Edits to a minibinder against a Planctomycetaceae pyrrolo-quinoline quinone protein

The target is a Planctomycetaceae protein annotated as pyrrolo-quinoline quinone, possibly a single domain of it.

Target sequence: MEGTGCWGPENSLIRSFKIYDPLPNKGAIQIQRCDMPTGRVLWTRKITALVTSMTMINNNALAYGLTDGTLGVLDVLNGTVLFEECLAVDGISTIPTALAANGSQLAIGTIDGRLILGNLEM

Starting binder: MDEELVKELDKVLDKLKKSKEEYDEKKYLKYAEELSKIVFKAFKEAKENGTKFNFKLFEELYKARGFKVLKAKGPGISLSIIIKPPLFKKN

Here is the predicted structure of the unmutated complex.
């Protein structure tokens, strides 16, 4: 099944998909980085819901939104989650559906039509 | 931000303000989506040009229409501008 994807560094492809077969991994949802020339998996990161959008940050990190309302950032080299945050504004949860990044600047579009602008911090 | 982008923002922000004042939720959501598209276009153009999106100018334009800026901070991210749909409810 094809999911959301983007180009990663060093001729890699980052994509998301849900495992339908075989058990016991059925239903697992993953973000995976693959070396494009060989097809080999460089890392896999299990996630809690389907990806709605993803974008690269400075070839070092990947921002992603999930259908459960999660906004996450991971280290693109090793797949380590740097943070995940359940997106809620004024106590009302929402789902990120679009992402754009420019350096540390992040724009987030939501399913209920909100626009969120922010900066990544460490 | 170049003058053409500011002109686009001014137009959509005026429409957003008018639709909020008229309590027209359908138009408000339409113009909120249009605003989001213009901002995403601006992020793409800034990235291509090696420049940054001007948060300060956007915030000034947004506030000029009477909108409030919401600030929030979570682990790893600082949210500066949050545009939300108006509450349309019958009292």

All structures and outcomes here are computed predictions that no experiment has verified.

The first mutant is F43Y+I81V, written here as F43->Y+I81->V. Binder F43 rests against target A100, Q105 to A107 and L117, while I81 lies on L117, backbone bonded to backbone. Under these edits, predicted affinity drops sharply. Y43 keeps those neighbors and adds A101, but V81 loses the backbone bond, and binder K73 loses its salt bridge to target E121. Either those losses or a hydroxyl in a largely nonpolar site could be responsible.

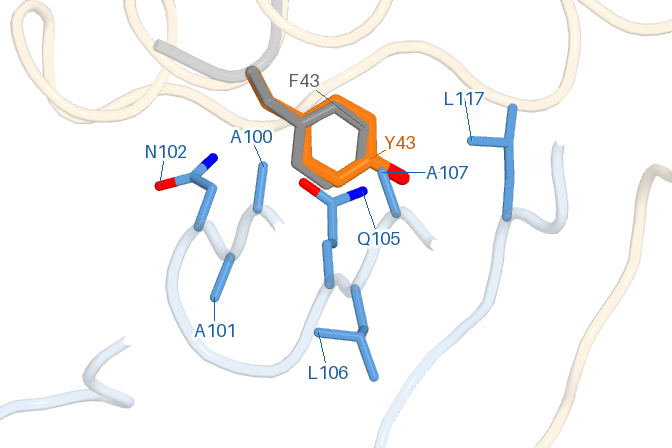
F43->Y beside target A100, Q105 and L117, with the old side chain gray, the new one orange and target residues blue. Dashes in these pictures mark polar contacts in a single prediction; the discussion ignores those that don't recur across predictions.

Next is F58->M+I81->M, at two binder positions touching target L117. The modelled complex is about as stable as the reference, still the starting design. M58 only grazes L117, while M81 leans on it without the backbone bond. A new hydrogen bond from binder S80 to that residue's backbone may compensate.

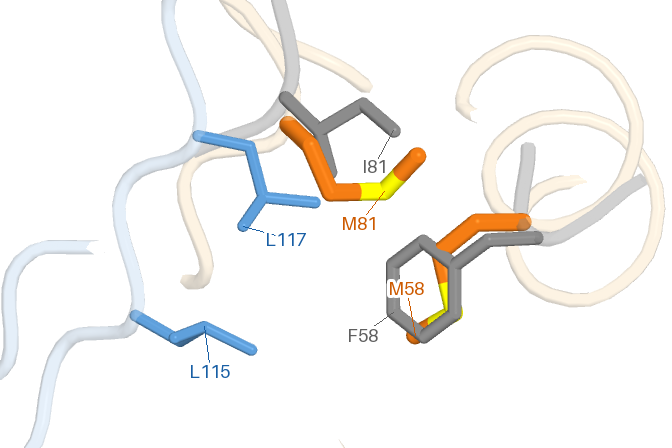
I81->M and F58->M near target L115 and L117.

F43->M+A72->E changes the ring beside target A100 and an alanine with no steady contact. The pair is a predicted improvement for binding and becomes the reference. M43 trades target L117 for A101, and E72 hydrogen bonds to the backbone of target D90 despite their like charges. Flexible methionine may suit this alanine-lined site better than a ring, though the new bond could equally explain the gain.

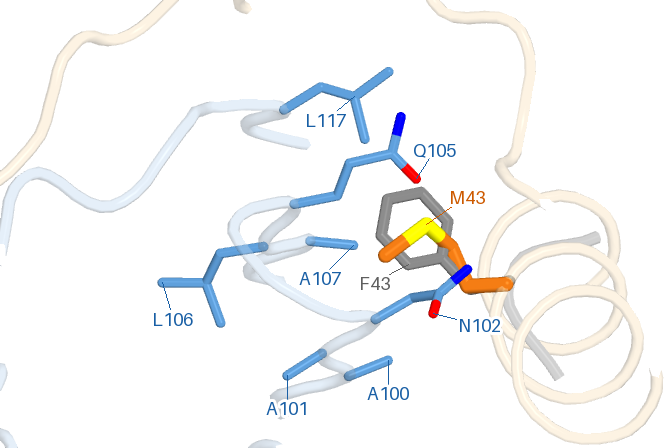
F43->M among target A100, A101, Q105, A107 and L117.

M43->F+E72->A+I83->A reverses both edits and trims binder I83, which covers target L115 and bonds to its backbone. Modelled binding underperforms the reference. F43 regains L117, but neither alanine holds a contact, and binder I81 loses its backbone bond. The reversals alone could account for this, so the cost of A83 is uncertain.

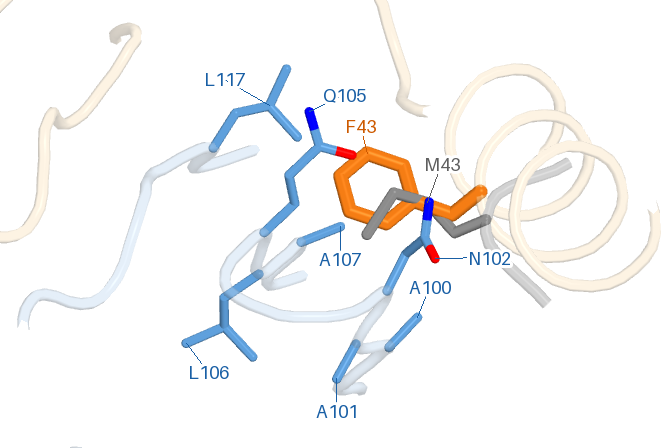
M43->F among target A100, A101, Q105, A107 and L117.

In K47->N+E72->L, the old lysine touches target N102 and bonds to the backbone of M56, and the glutamate bonds to that of D90. Predicted affinity goes down. N47 keeps only N102, and L72 just brushes target A88. Asparagine is probably too short to reach M56, and leucine's side chain cannot hydrogen bond.

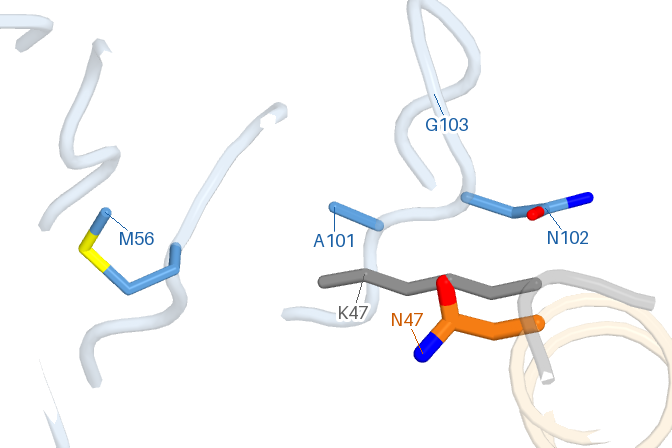
K47->N near target M56 and N102.

I77->L+S80->L+K90->E alters a contact with target L120, a backbone bond to L117 and a binder lysine with no steady partner. The edits are computed to stabilize the complex and are carried forward. L77 stays on L120, and E90 finds no partner either. L80 gives up the backbone bond and takes over target I116 from binder L79. Better hydrophobic packing is plausible, but no edit is isolated.

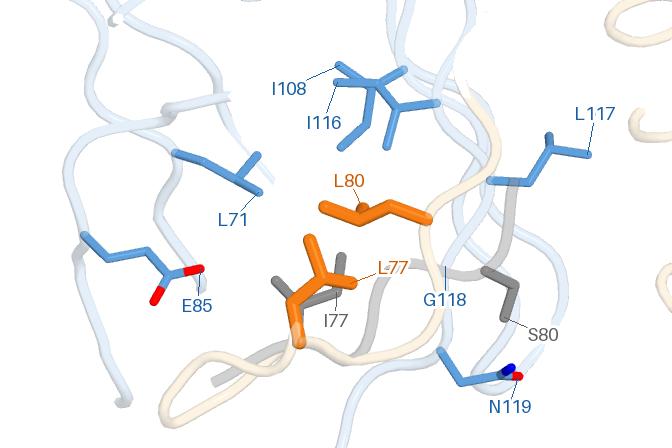
I77->L and S80->L near target I116 through N119.

S36->Q+I83->K involves two binder residues at target L115, the serine grazing it and the isoleucine resting on it. This is a predicted setback for binding. Q36 skims target A98, G109 and their surroundings, K83 hardly reaches D90, and binder F40 loses G109. Glutamine may crowd F40, and lysine is probably a poor substitute on a hydrophobic patch.

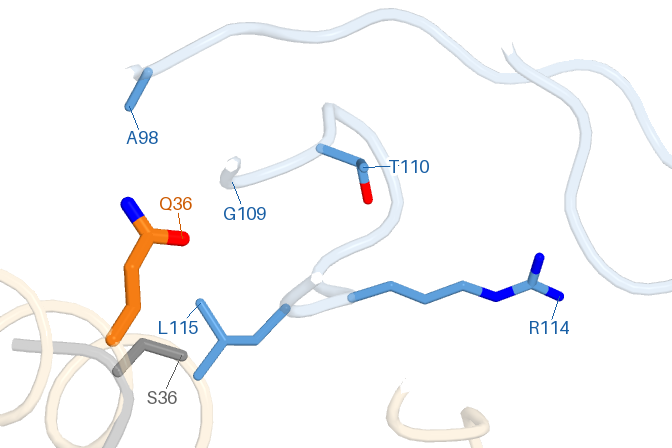
S36->Q near target A98, G109, T110, R114 and L115.

Then comes M43->W+K52->L. Binder M43 sits among target A100, A101 and Q105 to A107, and K52 touches Q105 and bonds to the backbone of N102. Predicted binding falls far short of the reference. The model cannot place this mutant reliably, so its contacts are unknown. Tryptophan may be too bulky, and leucine cannot make lysine's side-chain bond.

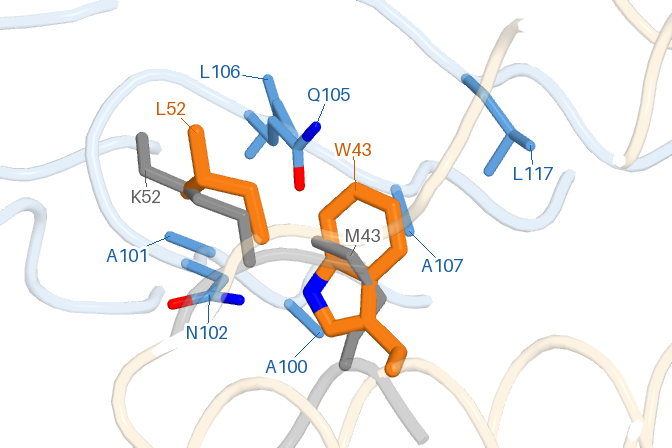
M43->W and K52->L with target A100, N102, Q105 and A107.

In Y28->V+S36->Q+I81->S, the tyrosine has no steady contact, the serine grazes target L115, and the isoleucine lightly touches L115 to L117. Computed affinity declines. V28 stays out of contact, and S81 bonds to the L117 backbone. Q36 settles on target G109, while binder F40 loses G109 and L115. F40 gives way in both Q36 mutants, which supports the crowding explanation.

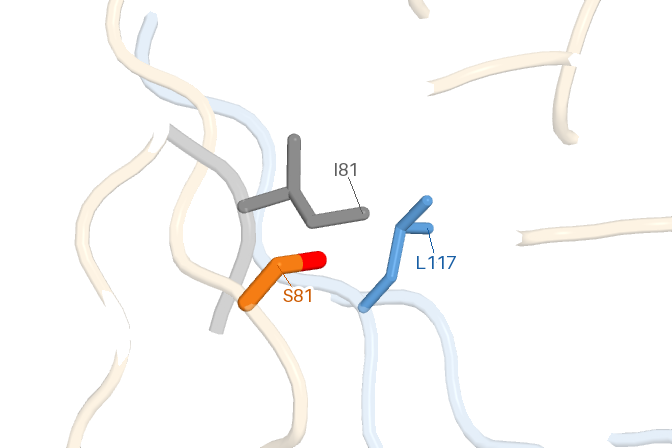
I81->S beside target L117.

S78->D+L79->I+I81->S changes binder residues backbone-bonded to target N119 and G118, plus the loosely seated I81; S78 also touches E121. The edits destabilize the modelled complex. D78 keeps its bond but puts a negative charge beside E121, a likely penalty. I79 trades the G118 bond for contact with I116, and S81 bonds to L117 without rescuing the mutant.

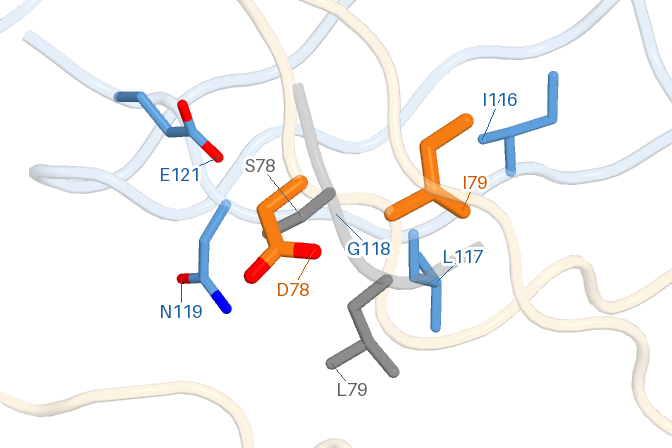
S78->D and L79->I along target I116 to N119 and E121.

With F53->L+E72->V+S78->L, the old residues bond to target Q105, D90 and N119 respectively, and the serine touches E121. This is a large predicted setback. L53 and L78 keep their backbone bonds, but V72 loses D90, L78 leaves E121, and binder F40 and M43 both shed contacts. The damage seems spread across the interface, with no single edit clearly responsible.

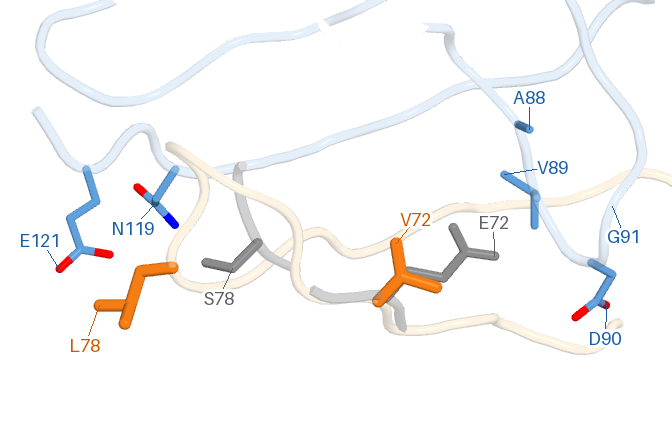
S78->L and E72->V near target D90, N119 and E121.

F55->G+I81->F removes a ring lying across target Q105, L117 and G118, and adds one where isoleucine makes only light contact. Modelled binding trails the reference. F81 lies on L117 and bonds to its backbone, but G55 scarcely reaches Q105, and binder M43 slips off A101, L106 and A107. The missing ring probably leaves a gap that F81 cannot make up for.

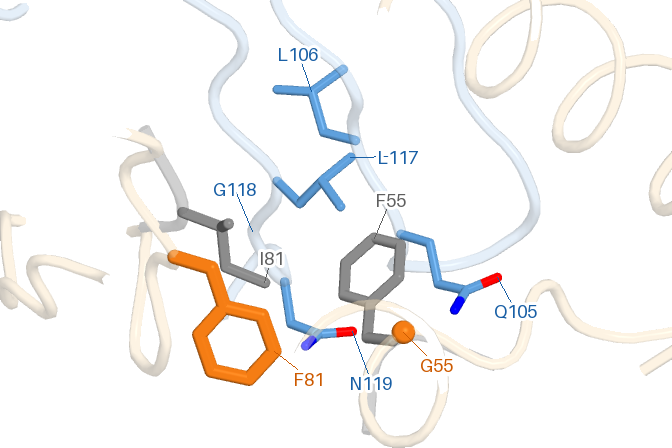
I81->F and F55->G near target Q105, L117 and G118.

K52->D+F55->D replaces that same ring and the lysine bonded to target N102. Predicted affinity falls. Both aspartates make only glancing contact around Q105, and the N102 bond is gone. As with glycine, position 55 no longer covers L117 and G118, which suggests that it needs a large hydrophobic side chain.

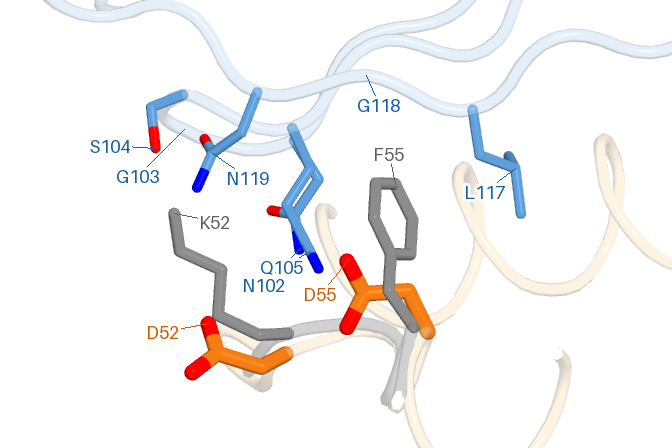
F55->D and K52->D near target N102, Q105 and L117.

In E33->F+F40->I, the glutamate has no steady contact, while the phenylalanine spans target A98 to A100, A107 to G109 and L115. The pair stabilizes the modelled complex and becomes the reference. F33 reaches a fresh patch, target I111, D112 and G113. I40 keeps the old site except G109 and L115, while binder K44 gains A100 and F58 gains L115. The wider footprint probably helps, although the two edits cannot be separated.

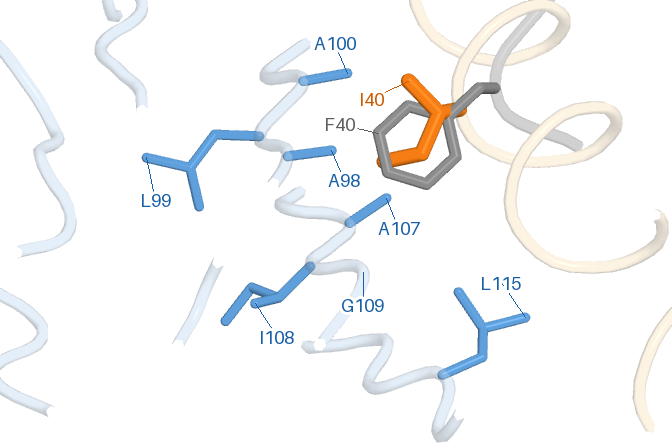
F40->I among target A98 to A100, A107 to G109 and L115.

G76->K+I82->P changes a glycine grazing target E121 and an isoleucine on L117. The model rates this neutral for binding. K76 bonds to the E121 backbone and touches target F83, which binder L77 gives up, while P82 shifts to L115. Contacts seem to be exchanged with no net gain.

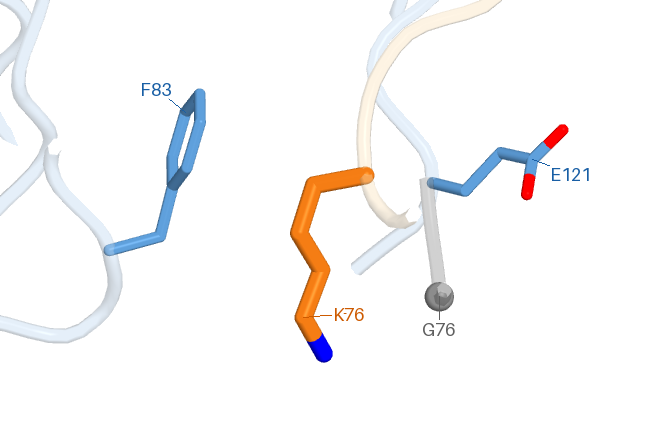
G76->K near target F83 and E121, with the old binder overlaid on the new pose.

L70->V+G76->K+L79->I combines the same glycine edit with changes to leucines touching target D90 and G118. Predicted binding parallels the reference. V70 keeps D90, I79 moves to I116, and K76 again takes target F83 from L77, which probably cancels any benefit.

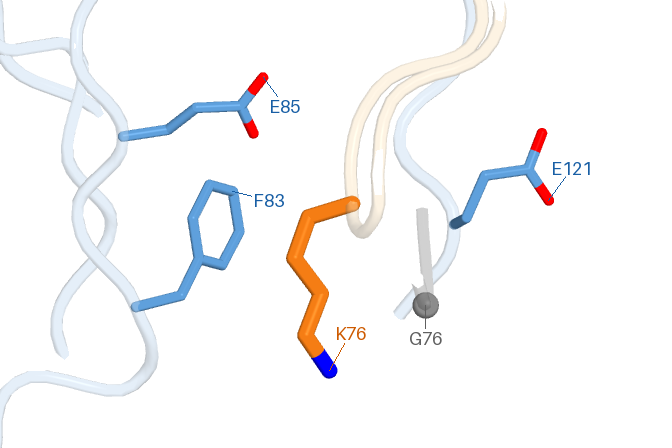
G76->K near target F83, E85 and E121, with the old binder overlaid on the new pose.

L70->V+G76->K changes just the leucine on target D90 and the glycine by E121. Computed affinity holds steady. V70 stays on D90, and K76 makes the same exchange, adding a bond to the backbone of target E85. Since the result matches the previous mutant's, L79->I looks neutral here, which points toward D78 or S81 as the trouble in its earlier combination.

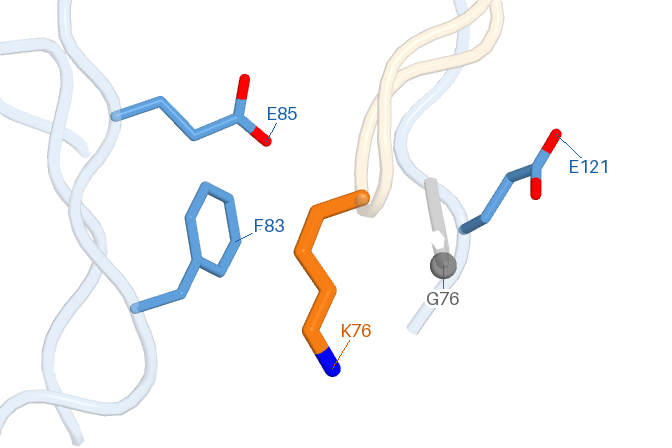
G76->K beside target F83, E85 and E121, with the old binder superimposed on the new pose.

The best design carries E33->F+F40->I+F43->M+A72->E+I77->L+S80->L+K90->E. Its predicted binding is far better than the starting design's, and its interface is modelled with confidence.

Final binder: MDEELVKELDKVLDKLKKSKEEYDEKKYLKYAFELSKIVIKAMKEAKENGTKFNFKLFEELYKARGFKVLKEKGPGLSLLIIIKPPLFKEN

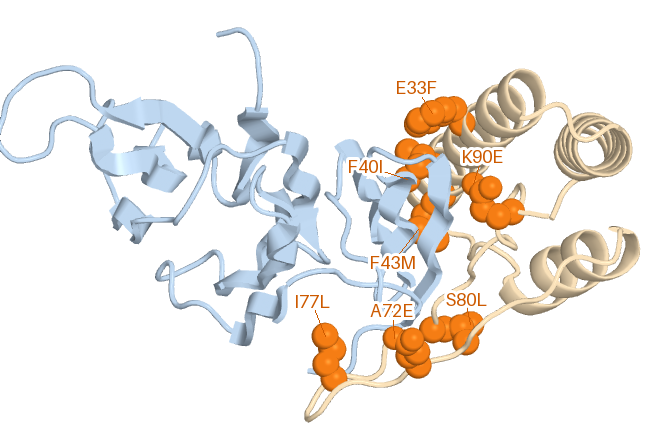
The final complex, with the target pale blue, the binder pale orange and side chains that differ from the start as orange spheres.

The predictions favor a binder that covers the target's hydrophobic strands with well-fitted nonpolar side chains. That means isoleucine at binder 40 and methionine at 43 over target A98 to A101 and Q105 to I108, phenylalanine at 55 over L117 and G118, and phenylalanine at 33 reaching I111 to G113. Binder V39 and F58 cover L115, and the largely hydrophobic stretch from 77 to 83 runs along the target strand around L117, with a backbone bond from L80. At the rim, the models favor lysines at 47 and 52, near target M56, N102 and Q105, and serine at 78. Glutamate at 72 is also favored, although its bond to D90 does not persist in the final model.

The things to avoid, all inferred from combined edits, are tyrosine or tryptophan at 43, glutamine at 36, glycine or aspartate at 55, an acid facing target E121, and alanine or lysine at 83. Extra backbone bonds alone do not reliably improve predicted binding.